Q: What is the target, and where does the binder sit on it?

A: The target is YtkD, a nucleoside triphosphatase from Clostridium. The binder, a nanobody, is modelled against a helix near the target's C-terminus, the neighbouring strands, a loop and the chain's tail.

Q: The target sequence is: MKIKFYEKNIIENEKLLYAIVVSRYKNKWIFVKHKERNTWEIPAGHREIDEDINLTAKRELFEETGAKEFEILYMYDYSLEIDGKESYAALFFAEIYSLENLPDFEIGEVKEFKDIPKNLTYPSIQPKLFEKIKEELIGSINQIMSERL

The starting nanobody is: QVQLVESGGGLVQPGGSLRLSCAASGFTLTPDPVAFVGWFRQAPGQGLEAVAAILTDDDKTYYADSVKGRFTISRDNSKNTLYLQMNSLRAEDTAVYYCAAARSLISVLRRKPDYWGQGTLVTVSS

Predicted complex (target, then binder):
Amino acid sequence: MKIKFYEKNIIENEKLLYAIVVSRYKNKWIFVKHKERNTWEIPAGHREIDEDINLTAKRELFEETGAKEFEILYMYDYSLEIDGKESYAALFFAEIYSLENLPDFEIGEVKEFKDIPKNLTYPSIQPKLFEKIKEELIGSINQIMSERL
Amino acid sequence: QVQLVESGGGLVQPGGSLRLSCAASGFTLTPDPVAFVGWFRQAPGQGLEAVAAILTDDDKTYYADSVKGRFTISRDNSKNTLYLQMNSLRAEDTAVYYCAAARSLISVLRRKPDYWGQGTLVTVSS
Repeated sequence: MKIKFYEKNIIENEKLLYAIVVSRYKNKWIFVKHKERNTWEIPAGHREIDEDINLTAKRELFEETGAKEFEILYMYDYSLEIDGKESYAALFFAEIYSLENLPDFEIGEVKEFKDIPKNLTYPSIQPKLFEKIKEELIGSINQIMSERL
Repeated sequence: QVQLVESGGGLVQPGGSLRLSCAASGFTLTPDPVAFVGWFRQAPGQGLEAVAAILTDDDKTYYADSVKGRFTISRDNSKNTLYLQMNSLRAEDTAVYYCAAARSLISVLRRKPDYWGQGTLVTVSS
């Protein structure tokens, strides 16, 4: 299993299967639990036919968390290779300002965590995605401290 | 009404010290609702530059290379005030100093803090 990160918008929209939205609410990290699972995961969902990946990210964030007011940034494209088969997805970061009641879809619970939870649905993949976003945040702070605005 | 008000600027000789204060009102300088708080400065004819910052999530501090070891950022939550202790001042530290805050990490990624003070002038001259 290999993960490779690319600058945003490098992979053609039509090849992007998922939008993954690393999300914060009140300075904690948001993870969701599928109704049929006992594990946590980053809010995410499939791009629909002819859907722009940015719209996928916004739609899935609402569907999986009930996010009403939020800001969202497209951060990276990434590829995942398993047994010689390669797939592509887009990684986003969101700040949620308000939540509505969880819409009645696949997710049964939304929870706030101080750090990434241990009981993950995708334990080999999601920690790497989460850390990539944290690394970008730290890097942006350091860059601000070294440059003129 | 959200406000940030700087004070403590003035004229000082090279090698001297000043302590800047930034009083916040209408919100608290704590993790819920502020993600980032810091000091920026602008010298005459220059662009705006970051000086020091606190990420309120973990209280980690960050400094521009030009001020490391000379300046210390801190905050006092009981007074809702951010401070900048400036030691070993140099002529190149002459600038208007601004307090700024961001309520989200997205503002940090965009390099655009949400709230700004009006500034306080620091002049370092013989």

Numbering runs sequentially along each chain, not by an antibody scheme. How are the candidates compared?

A: Both the structures and the effects on binding are computed, not measured. Each candidate is made from the best design so far, the current lead, and ranked against it.

Q: What does V108Y do in CDR3?

A: The binder's Val108 rests against Ile141 on the target helix. The swap is predicted to weaken binding. Tyrosine reaches target Ile144 as well, but its CDR3 neighbours lose contacts with target Leu73 and Leu137 and a hydrogen bond to Gln143. The large ring probably displaces the loop.

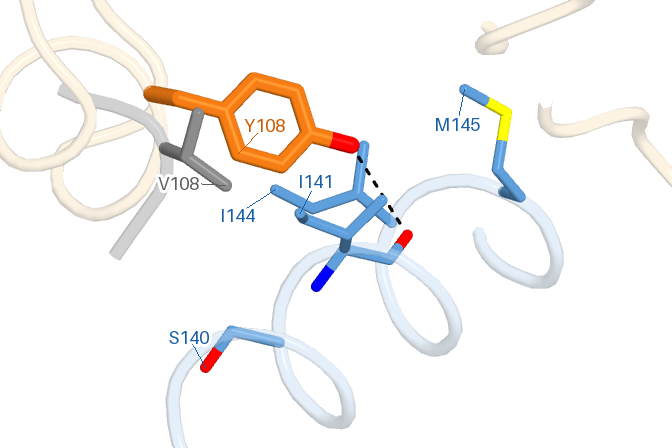
V108Y is shown with the old side chain in gray, the new one in orange, and target Ser140, Ile141, Ile144 and Met145 in blue. Here and below, any dashes link polar atoms that lie close in one sampled model; only those that persist from model to model count as bonds in the text.

Q: And V108E?

A: Glutamate replaces the same valine beside target Ile141, and predicted affinity decreases. It keeps that contact and adds a backbone hydrogen bond to target Ser140, but a longer, charged side chain may be a poor match for this hydrophobic surface. The starting design remains the current lead.

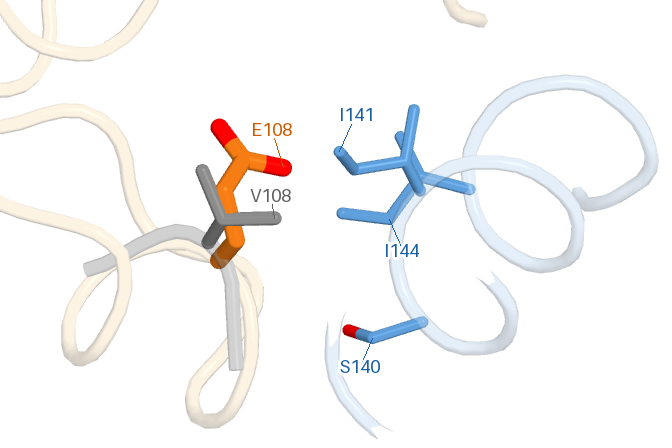
V108E appears beside target Ser140, Ile141 and Ile144.

Q: What about D32S in CDR1?

A: The binder's Asp32 only grazes target Lys26. Predicted binding is about the same with serine, so the swap is not kept. A backbone hydrogen bond to target Asn27 appears while binder Ile106 loses touch with target Glu95, and these changes may offset each other.

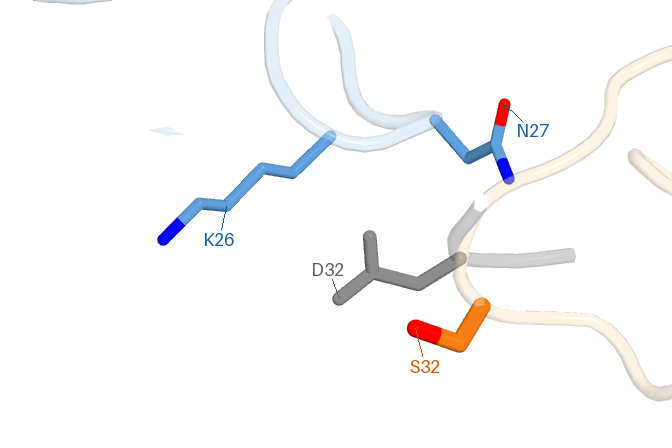
D32S is drawn with target Lys26 and Asn27.

Q: How does P31Y fare next door?

A: The backbone of binder Pro31 forms a hydrogen bond with target Asn27. Predicted affinity hardly moves. Tyrosine finds no lasting contact with the target, which suggests that the original bond contributes little.

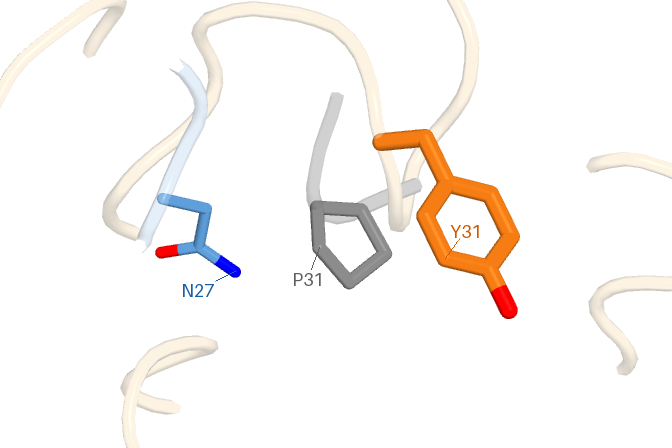
P31Y is shown near target Asn27.

Q: And a smaller, polar residue there, P31N?

A: This again replaces the proline bonded to target Asn27, and the modelled complex is about as stable as before. Asparagine makes no consistent contact either, so the position appears tolerant. The current lead keeps its proline.

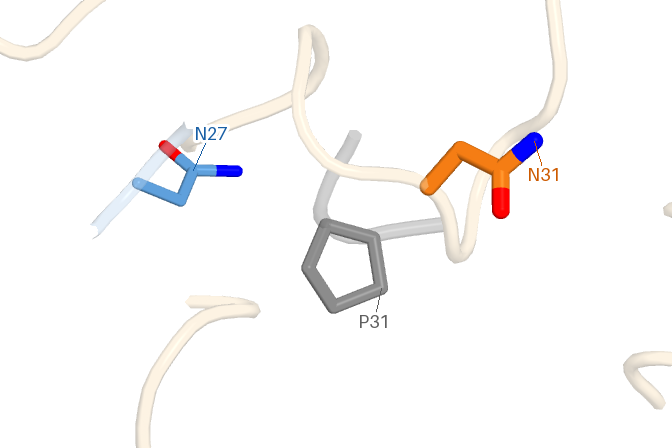
P31N is shown with target Asn27.

Q: What happens with A35P?

A: Ala35, in the binder's CDR1, lightly brushes target Asn27. The swap is predicted to stabilize the complex, and this candidate becomes the current lead. Proline touches Asn27 just as lightly, while binder Val108 gains a contact with target Leu137. Because proline restricts the backbone, it may hold CDR1 in a shape that suits the target.

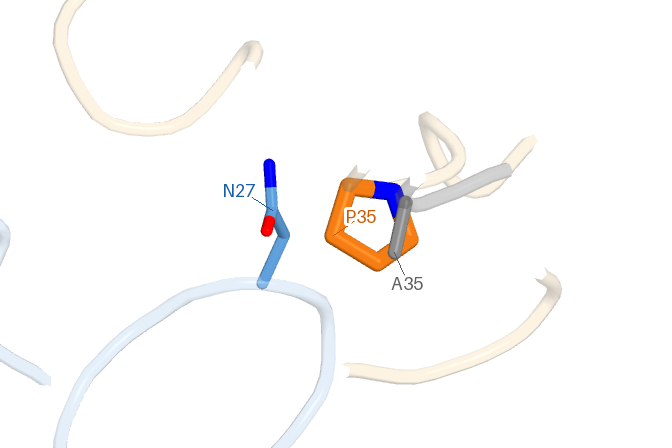
A35P appears next to target Asn27.

Q: What does L105I do in CDR3?

A: The binder's Leu105 nestles among target Arg24, Trp29, Phe93 and Leu137, with a backbone hydrogen bond to Glu95. Isoleucine is predicted to diminish binding, so leucine stays. The new residue keeps the bond and lies against Phe93 and Glu95, but loses Arg24, Trp29 and Leu137. Branching closer to the backbone probably prevents it from filling the same pocket.

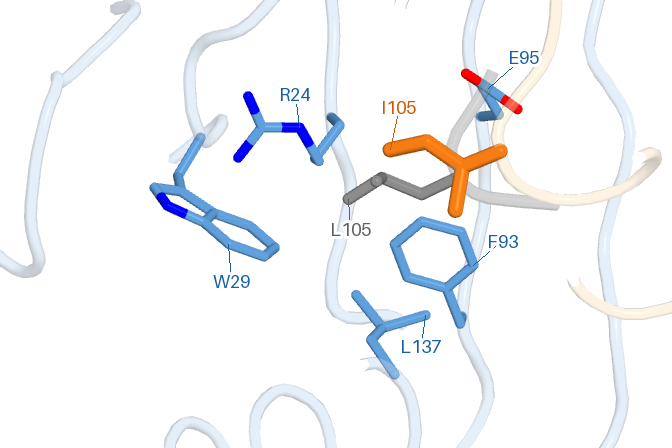
L105I is drawn among target Arg24, Trp29, Phe93, Glu95 and Leu137.

Q: What about T56Q and D57T together in CDR2?

A: The binder's Thr56 skims target Asn27, and its Asp57 forms a salt bridge with target Arg24. The pair leaves predicted binding essentially unchanged and is not carried forward. Gln56 has no steady partner, and Thr57 trades the salt bridge for contact with target Trp29. New contacts elsewhere, including binder Phe36 against target Ile141, may compensate.

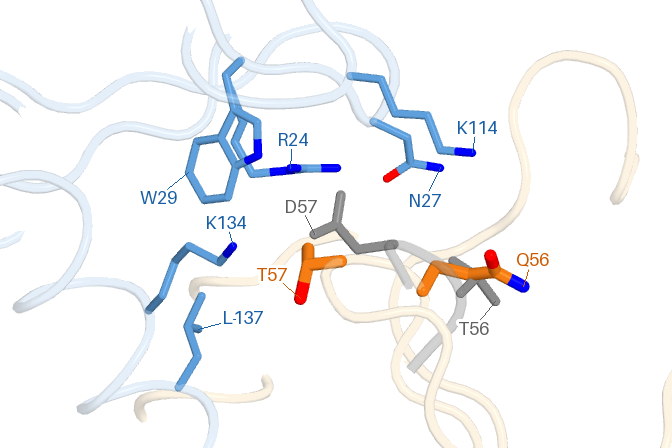
T56Q and D57T are shown with target Arg24, Asn27, Trp29, Lys114, Lys134 and Leu137.

Q: How about Y62N with R110S?

A: In the binder, CDR2's Tyr62 lies against target Ile141 and Met145, while CDR3's Arg110 makes a salt bridge with target Glu71. Predicted affinity decreases sharply, and the current lead stands. Asn62 retains only Met145, and Ser110 loses the charge pair, just reaching target Leu73. Either loss could matter, and this candidate cannot separate them.

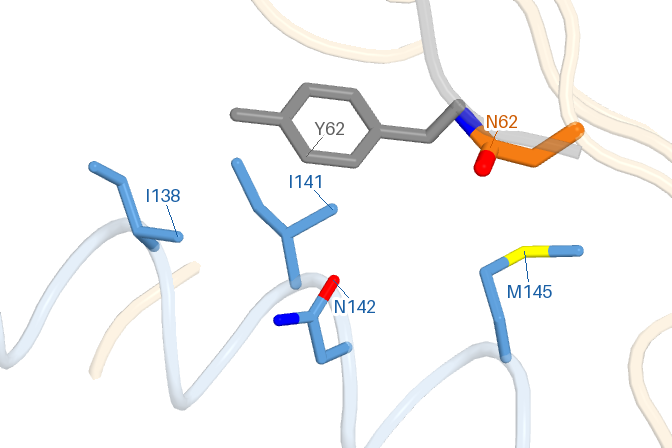
Y62N is drawn with target Ile138, Ile141, Asn142 and Met145.

Q: What does S107A do?

A: Ser107, in the binder's CDR3, has no consistent contact with the target. Alanine is predicted to boost binding, so it joins A35P in the current lead. It makes no steady contact either, and the contacts do not explain the gain. An effect on the loop's own shape is one possibility.

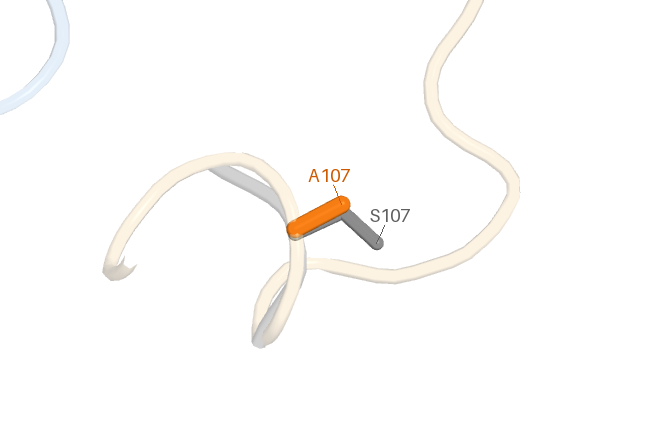
S107A is shown with no target residue near enough to draw.

Q: And R111N, further along CDR3?

A: The binder's Arg111 lies along target Gln143 and Ile144, hydrogen bonding to the glutamine. This swap is predicted to destabilize the complex. Asparagine keeps only the Ile144 contact, probably because it cannot match the reach of arginine's polar tip.

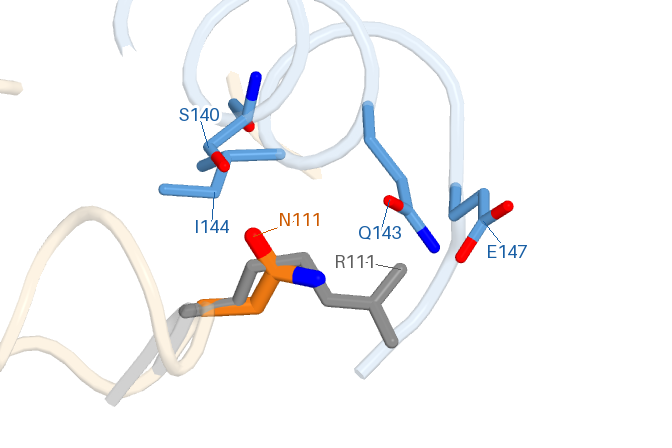
R111N appears with target Ser140, Gln143, Ile144 and Glu147.

Q: What if that swap is R111Y?

A: Tyrosine replaces the same arginine at target Gln143 and Ile144, and is predicted to weaken binding greatly. It also keeps Ile144 and loses Gln143, so those contacts do not explain the larger drop. A rigid ring may be harder to accommodate here. Arg111 stays in the current lead.

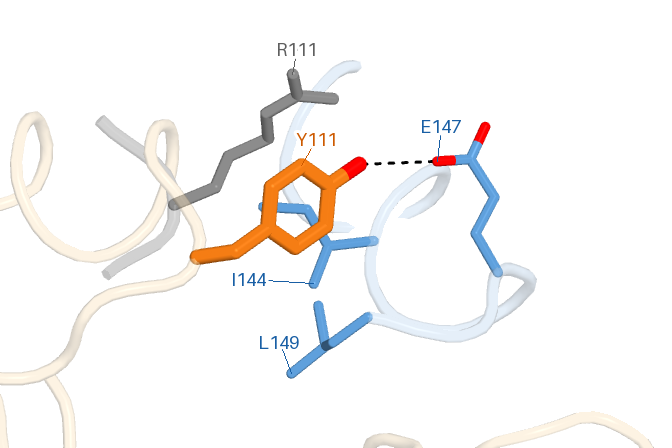
R111Y is shown with target Ile144, Glu147 and Leu149, with the old binder overlaid on the new pose.

Q: How does R110Y compare with the current lead?

A: The binder's Arg110 pairs with the negative charge of target Glu71. With tyrosine, predicted affinity decreases, and the swap is dropped. The ring settles against target Leu73, but that packing apparently does not make up for the lost salt bridge.

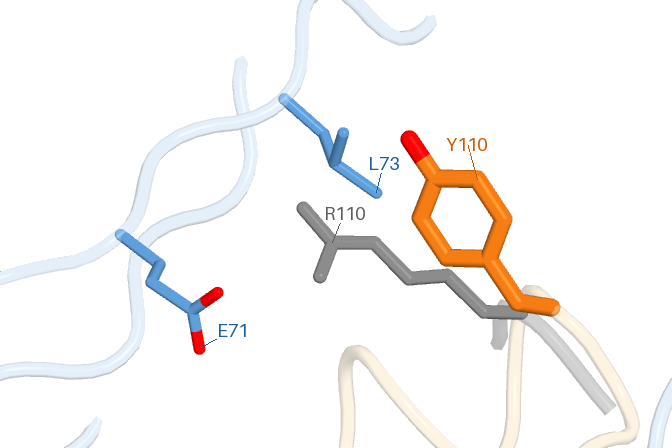
R110Y is drawn beside target Glu71 and Leu73.

Q: Back in CDR1, what about P31F?

A: In the current lead, Pro31 leans on target Asn27. Predicted binding holds roughly level, and proline is retained. Like tyrosine and asparagine, phenylalanine finds no steady partner, again suggesting that little depends on this side chain.

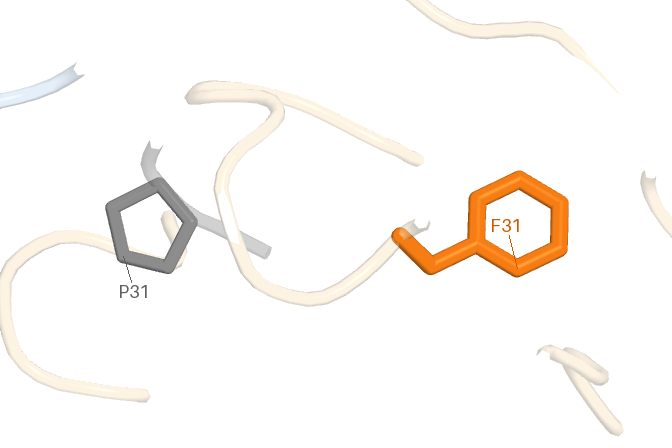
P31F is shown with the old binder overlaid on the new pose and no target residue close enough to draw.

Q: What do P35A and A53W do together?

A: The binder's Pro35 grazes target Asn27, and Ala53 in its CDR2 just reaches target Met145. The pair is predicted to destabilize the complex severely, so neither is kept. Trp53 presses on Met145 and hydrogen bonds to target Asn142, but binder Phe40 and Ala50 lose target Ile144, and binder Tyr62 loses target Ile141. Tryptophan may crowd the helix, though undoing the favorable proline could share the blame.

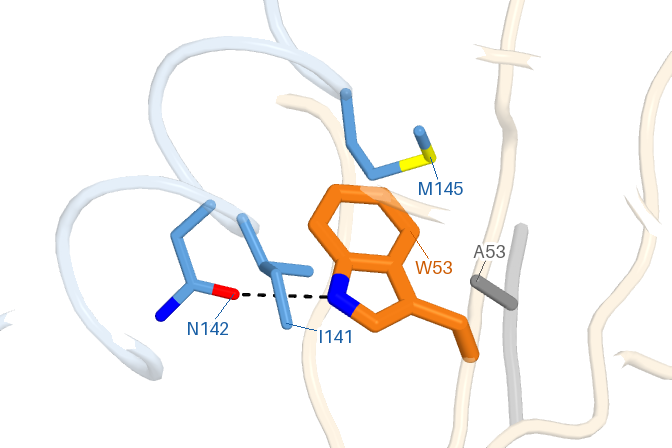
A53W appears with target Ile141, Asn142 and Met145.

Q: And Y62P?

A: The ring of binder Tyr62 covers target Ile141 and Met145. Proline makes little difference to predicted affinity and is not adopted. It keeps only Met145, just as asparagine does. This hints that the large drop with Y62N and R110S owes more to losing the arginine, although proline and asparagine need not behave alike.

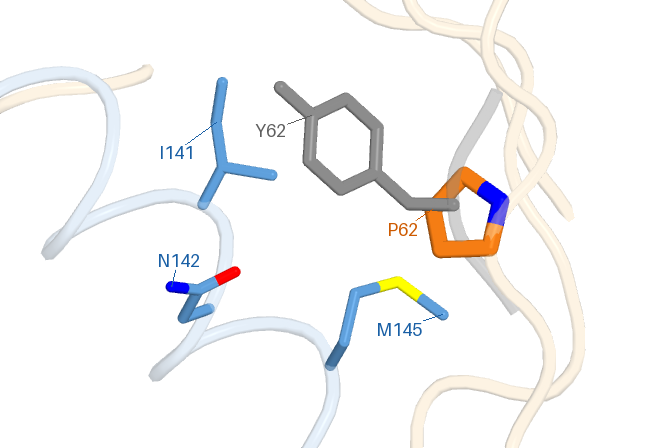
Y62P is drawn with target Ile141, Asn142 and Met145.

Q: What happens with D32R and L109Y?

A: In the current lead, Asp32 rests against target Lys26, while Leu109 in CDR3 contacts target Leu73, Met75, Phe93, Glu136 and Leu137. Together the swaps are predicted to strengthen binding, and both enter the current lead. Arg32 only brushes Lys26. Tyr109 gives up Phe93, keeps the other partners and adds a hydrogen bond to Glu136. CDR2 also gains contacts with target Asn27, Ile138 and Asn142, while binder Leu105 and Val108 lose some of theirs. Tyrosine's mix of packing and hydrogen bonding is a plausible cause, but neither swap is tested alone.

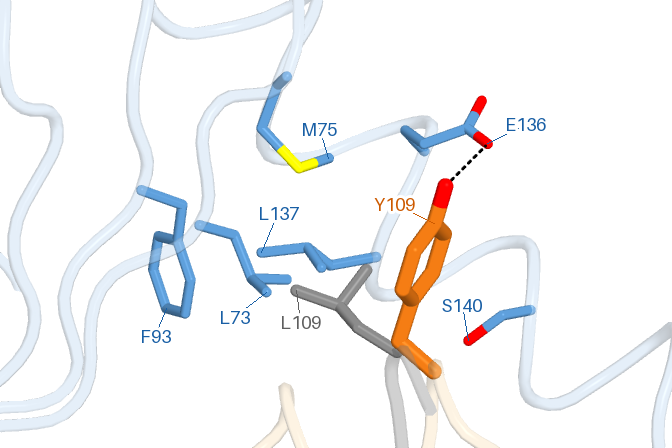
L109Y is shown among target Leu73, Met75, Phe93, Glu136, Leu137 and Ser140.

Q: Which candidate ranks best overall?

A: The one carrying D32R, A35P, S107A and L109Y. Predicted affinity increases greatly over the starting design, and the interface is modelled with confidence.

Its sequence is: QVQLVESGGGLVQPGGSLRLSCAASGFTLTPRPVPFVGWFRQAPGQGLEAVAAILTDDDKTYYADSVKGRFTISRDNSKNTLYLQMNSLRAEDTAVYYCAAARSLIAVYRRKPDYWGQGTLVTVSS

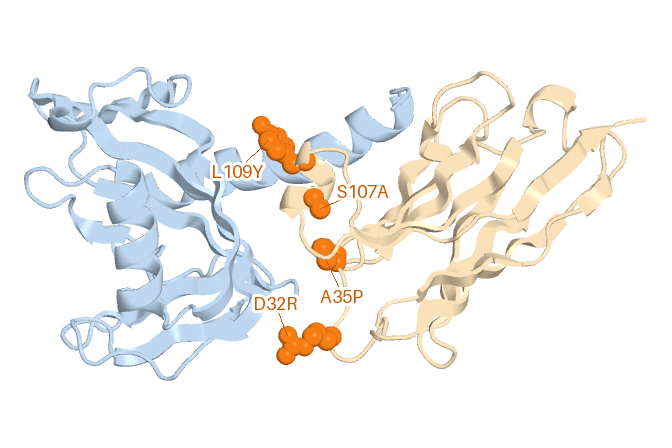
The whole final complex is shown with the target in pale blue, the binder in pale orange and the side chains that differ from the start as orange spheres.

Q: So what does this target want from a binder?

A: The predictions favor a CDR3 that lays hydrophobic side chains across the target's strands and helix: leucine at 105, isoleucine at 106 and, at least alongside Arg32, tyrosine at 109. They favor arginine at binder position 110 for target Glu71, and at 111 for target Gln143 and Glu147. Proline at binder position 35 and alanine at 107 also help, perhaps by shaping the loops.

In the modelled complex, binder Phe36, Phe40, Ala50, Leu55 and Tyr62 cover the hydrophobic face of the target helix, while framework Gln46, Leu48 and Glu49 hold the target's tail at Arg148 and Leu149. Of those binder positions only 62 is varied, and it tolerates proline. Binder position 31 accepts every swap tried, and 56 and 57 accept their paired change.

The predictions argue against tyrosine or glutamate at binder position 108, isoleucine at 105, replacing Arg110 or Arg111, and combining tryptophan at 53 with the loss of Pro35.